Designing a minibinder against endoribonuclease YbeY

The target was endoribonuclease YbeY from an Actinomycetes bacterium.

Target sequence: MTIEVNNSSGQLVPSQEVTSLLTFAMSALKLNPECDLNVGFIDDDYMTELHIKWMDEPGSTDVLSFPMDMPEKPGEVVTLGDIMISPTFAAVQAKTAGHSSDHEIFILATHGLLHIIGYDHADPEEERIMFALQEKIVEEWKQAQ

Starting binder sequence: MLTPEQFKFFQRIVEKLLRRVKRKGGNKESPEEFLERFKKARNNQEAFFKVFKEFLKENPDIKIFAFSR

All structures and binding changes described here were computed, and none was confirmed by measurement.

Mutant 1 combined Phe65Tyr, Phe67Leu and Ser68Asn in the binder's C-terminal tail. Phe65 had rested against target Ser65, Pro67 and His115, Phe67 against target Val63, Leu108, His111, His121 and Phe131, and Ser68 against target Thr61. Predicted binding was reduced, so the starting design remained the current lead. No reliable pose emerged, and no single swap could be blamed.

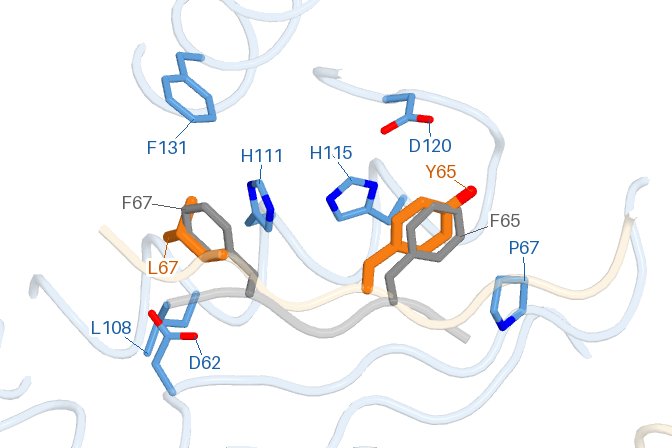
Phe67Leu and Phe65Tyr, with old side chains gray, new ones orange, and target residues including Pro67, His111 and His115 blue. Here and below, any dashes link polar atoms that lie close in one sampled model; only those that persist from model to model count as bonds in the text.

Mutant 2 carried Ile64Ala in the tail, where isoleucine had touched target Trp54, Met55 and Phe66. The predicted loss was large. The binder could not be placed with confidence, but alanine was probably too small to cover this hydrophobic patch.

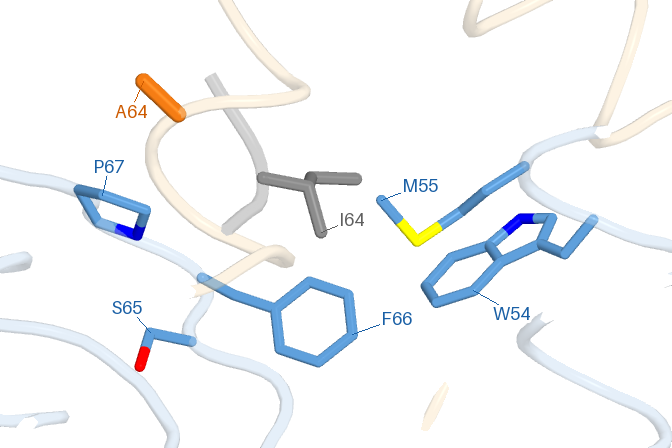
Ile64Ala, overlaid on the earlier pose, with target Trp54, Met55 and Phe66.

Mutant 3 introduced Arg12Lys in helix 1, where arginine had only grazed target Glu4. Predicted binding was essentially unchanged, and the swap was not kept. Lysine found no lasting partner, suggesting a peripheral position. Elsewhere, binder Arg20 lost its salt bridge to target Asp69 without evident cost.

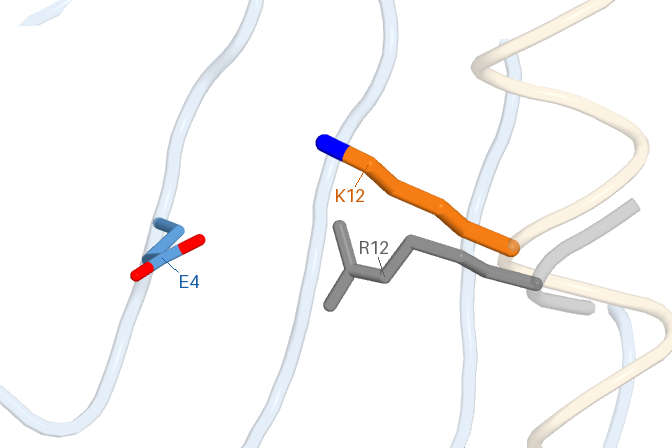
Arg12Lys with target Glu4.

Mutant 4 tested Phe67Arg. The phenylalanine ring had sat among target Val63, Leu108, His111, His121 and Phe131, while its backbone hydrogen-bonded to target Thr61, Asp62 and Val63. The result was a predicted loss. Arginine's placement was uncertain, but its charge plausibly suited this largely nonpolar pocket poorly.

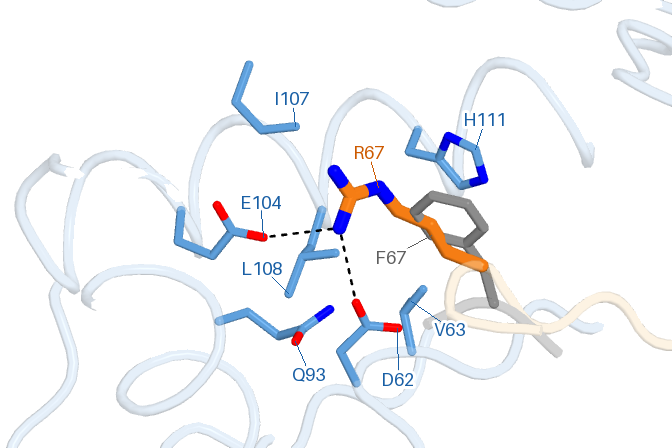
Phe67Arg with target Val63, Glu104, Leu108 and His111.

Mutant 5 altered the binder's N-terminus with Met1Arg, replacing a methionine that had brushed target Glu49. Predicted binding was reduced. There was no dependable pose, and so faint an original contact did not explain the result.

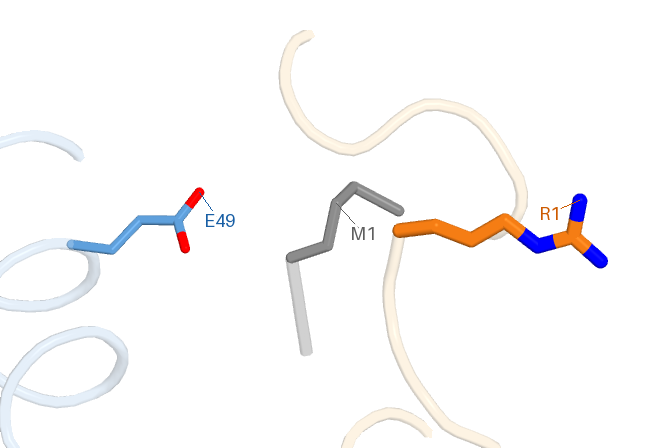
Met1Arg, overlaid on the earlier pose, with target Glu49.

Mutant 6 placed Phe52Asn in helix 3, where phenylalanine had leaned on target Trp54. Predicted binding was greatly reduced. The new contacts could not be established, though a small polar amide was probably a poor partner for tryptophan's broad ring.

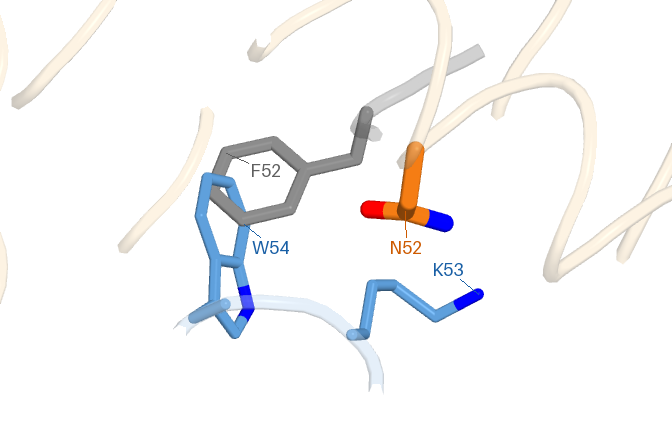
Phe52Asn with target Lys53 and Trp54.

Mutant 7 joined Ile13Thr and Lys16Phe in helix 1 with Phe65Asp in the tail. Ile13 had touched target Phe66 and Asp82, Lys16 had formed a salt bridge with that aspartate, and Phe65 had met target Pro67 and His115. A large predicted loss followed. The pose was unresolved, and removing nonpolar packing and a charge pair could both have contributed.

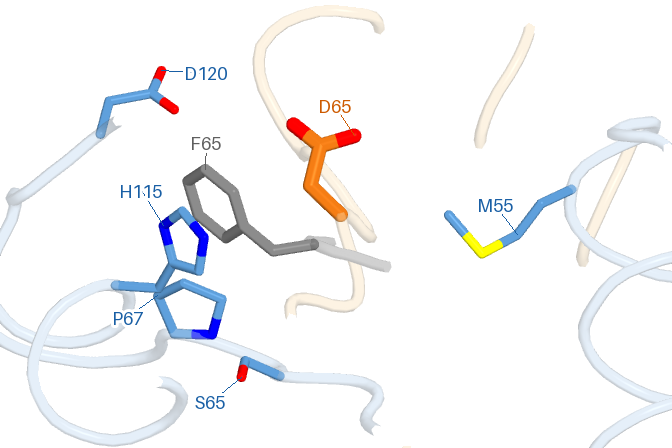
Phe65Asp, overlaid on the earlier pose, with target Pro67, His115 and Asp120.

Mutant 8 carried Lys16His alone. Lysine had lain along target Met68 while pairing with target Asp82. Predicted binding was reduced. No trustworthy pose was available, but histidine, shorter and mostly neutral, probably could not sustain the salt bridge.

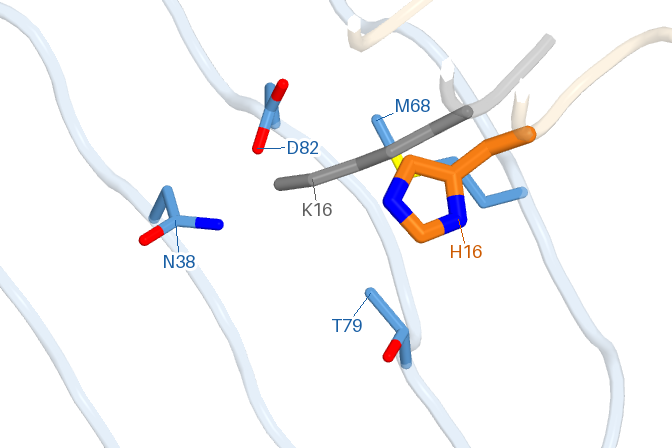
Lys16His with target Met68 and Asp82.

Mutant 9 combined Phe52Ile and Leu56Phe in helix 3 with Ala66Leu in the tail. Phe52 had pressed against target Trp54, Leu56 had skimmed it, and Ala66 had nestled beside target Met55 and Thr61. The predicted loss was large, and the pose uncertain. Reshaped packing around the tryptophan or crowding by the new leucine might have been responsible.

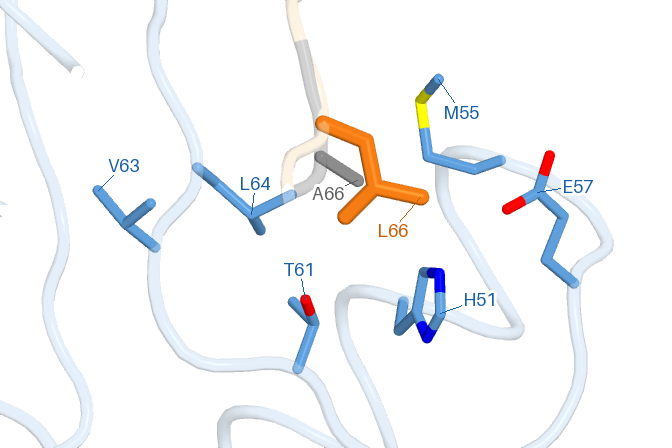
Ala66Leu with target His51, Met55 and Thr61.

Mutant 10 spanned the binder with Leu2Arg, Phe52Met and Arg69Phe. Leu2 had touched target Tyr46, Phe52 had met target Trp54, and the terminal Arg69 had formed a salt bridge with target Glu104. Predicted binding was sharply reduced, with no reliable placement. Phenylalanine could not replace that charge pair, although either other swap might also have mattered.

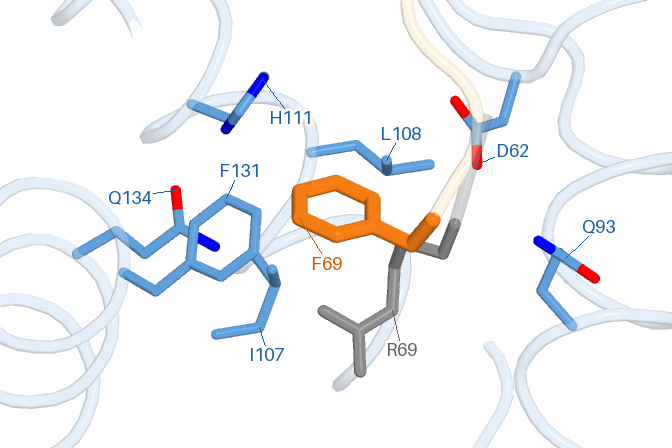
Arg69Phe with target Asp62, Gln93 and Ile107.

Mutant 11 introduced Arg20Ala in helix 1. Arginine had hydrogen-bonded to the backbone of target Met68 and paired with target Asp69. Predicted binding was about unchanged, so the current lead stayed. Alanine retained only packing against Met68, suggesting that the polar links added little, perhaps because water competed for them.

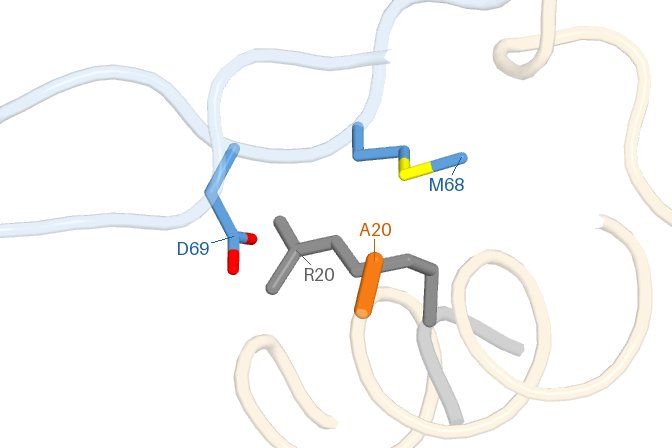
Arg20Ala with target Met68 and Asp69.

Mutant 12 changed the tail through Ile64Trp, Phe65Gln and Phe67Arg. The original residues had covered a stretch of target including Trp54, Phe66, Pro67 and Leu108. This brought a large predicted loss. The new contacts were unclear, but added bulk and the removal of two aromatic rings were both plausible causes.

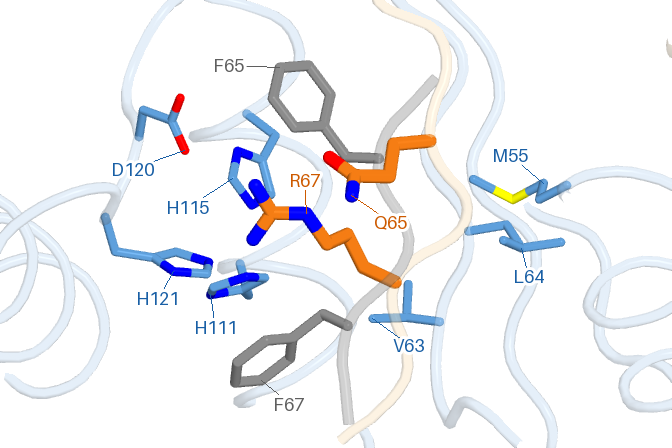
Phe67Arg and Phe65Gln, overlaid on the earlier pose, with target Val63, His111 and His115.

Mutant 13 isolated Phe65Tyr. Phenylalanine had touched target Ser65, Pro67 and His115, sharing a backbone hydrogen bond with the serine. Predicted binding was improved, and this became the current lead. Tyrosine preserved those contacts, while binder Ser68 gained a hydrogen bond to target Asp62, possibly reflecting a better-seated tail. The loss in mutant 1 therefore probably involved its other swaps.

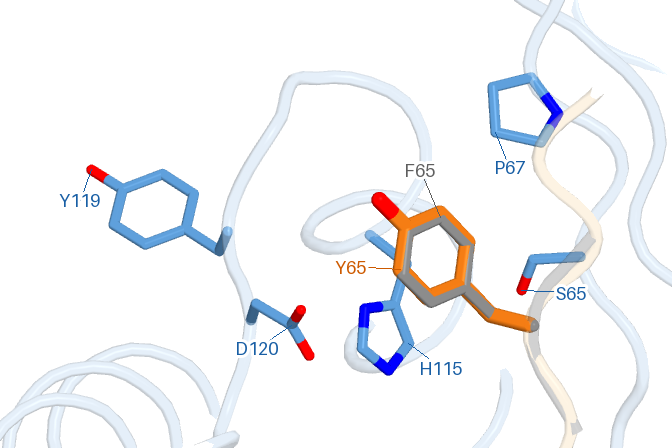
Phe65Tyr with target Ser65, Pro67 and His115.

Mutant 14 added Phe49Leu in helix 3 and Lys63Leu and Ala66Ser in the tail. Phe49 had rested on target Leu50 and Trp54. Lys63 had lightly touched target Ser65 through Pro67, and Ala66 now only grazed target His51, Thr61, Val63 and Leu64. Predicted binding was greatly reduced. No dependable pose emerged, and the swaps' effects could not be separated.

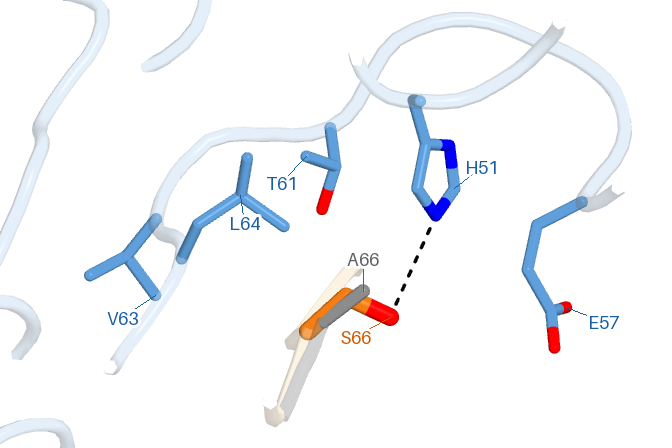
Ala66Ser with target His51, Thr61, Val63 and Leu64.

Mutant 15 combined Leu17Gln in helix 1 with the loop swaps Val21Ala and Arg42Glu. Leu17 had touched target Met68, while the other two had no steady target partners. A predicted gain made this the current lead, with all three swaps retained. Gln17 met target Trp54 and hydrogen-bonded to the backbone of target Pro67, whereas Ala21 and Glu42 made no lasting contact. Binder Ile13 and Val14 also reached Trp54, although Ile13 left target Asp82. Helix 1 may have settled more snugly, but no swap could be credited alone.

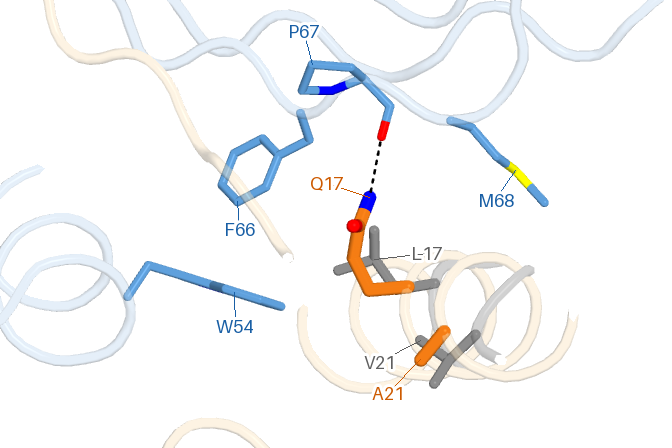
Leu17Gln and Val21Ala with target Trp54, Pro67 and Met68.

Mutant 16 tested Phe49Leu alone, at a ring that now lay against target Lys53. Predicted binding was reduced. Leucine touched target Lys53 and Trp54, but binder Ile13 and Val14 lost that tryptophan, with Ile13 instead meeting target Asp82 and Met84. Phenylalanine may have helped hold helix 1 in position.

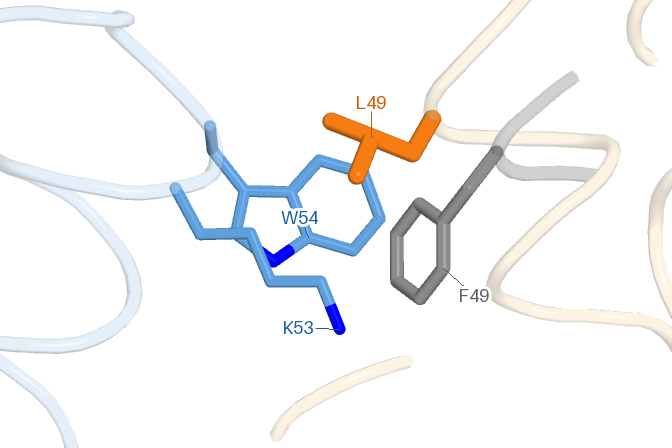
Phe49Leu with target Lys53 and Trp54.

Mutant 17 revisited Ile64Ala in the current lead, where isoleucine touched target Trp54 and Phe66. The outcome was a predicted loss. Alanine still reached both rings, presumably covering less of them. Binder Val14 also lost contact with Trp54, and binder Lys63 lost a salt bridge to target Asp120, suggesting wider loosening.

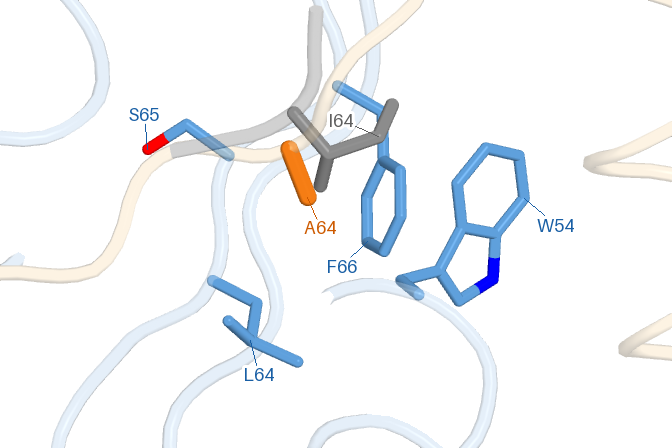
Ile64Ala with target Trp54 and Phe66.

Mutant 18 introduced Phe9Glu in helix 1, where phenylalanine had rested against target Met84. Predicted binding was greatly improved, and the swap was kept. Glutamate still touched Met84 while also packing against and hydrogen-bonding to target Tyr46. Its carboxylate probably suited that tyrosine, although the contacts only partly explained so large a gain, since binder Phe67 lost its backbone hydrogen bonds to the target.

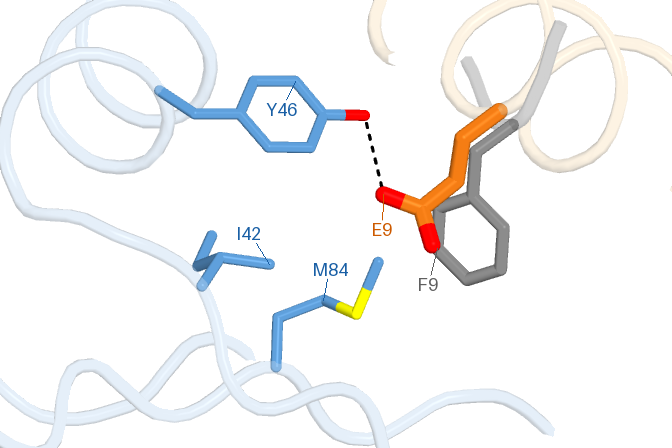
Phe9Glu with target Ile42, Tyr46 and Met84.

The best design overall carried Phe9Glu, Leu17Gln, Val21Ala, Arg42Glu and Phe65Tyr. It showed a large predicted gain over the start and a confidently modelled interface.

Final binder sequence: MLTPEQFKEFQRIVEKQLRRAKRKGGNKESPEEFLERFKKAENNQEAFFKVFKEFLKENPDIKIYAFSR

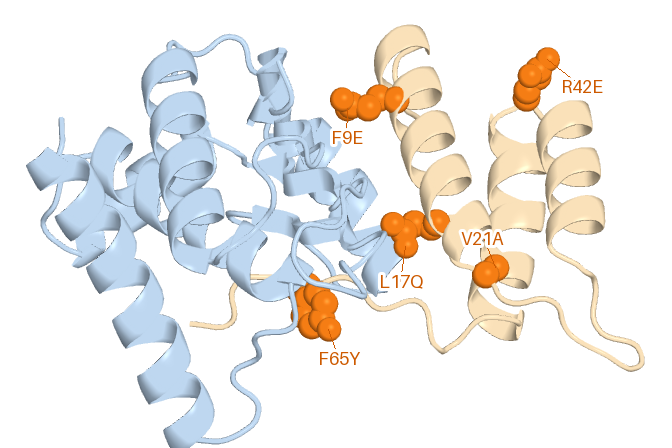
The whole final complex, with the target pale blue, the binder pale orange and side chains differing from the start as orange spheres.

Against this target, the predictions favored a hydrophobic cluster around Trp54 and Phe66. Binder Phe52 and Ile64 were central, apparently needing substantial nonpolar side chains, with Phe10, Ile13, Val14 and Leu56 completing the cluster. Phenylalanine was also preferred to leucine at binder position 49. In the tail, they favored aromatic residues: Tyr65 against target Pro67 and His115, and Phe67 among target Val63, Leu108, His111 and Phe131.

Around that core, they favored well-placed polar groups, notably binder Glu9 beside target Tyr46 and binder Lys16 beside target Asp82. Binder Gln17 and Arg69 also made polar links, and Ala66 offered a small side chain near target Met55, but these positions were never tested alone. Binder positions 12 and 20 tolerated the swaps tried. The predictions argued against shrinking binder Ile64, making Phe52 polar, putting arginine at position 67 or the N-terminus, and giving up the charge of Lys16.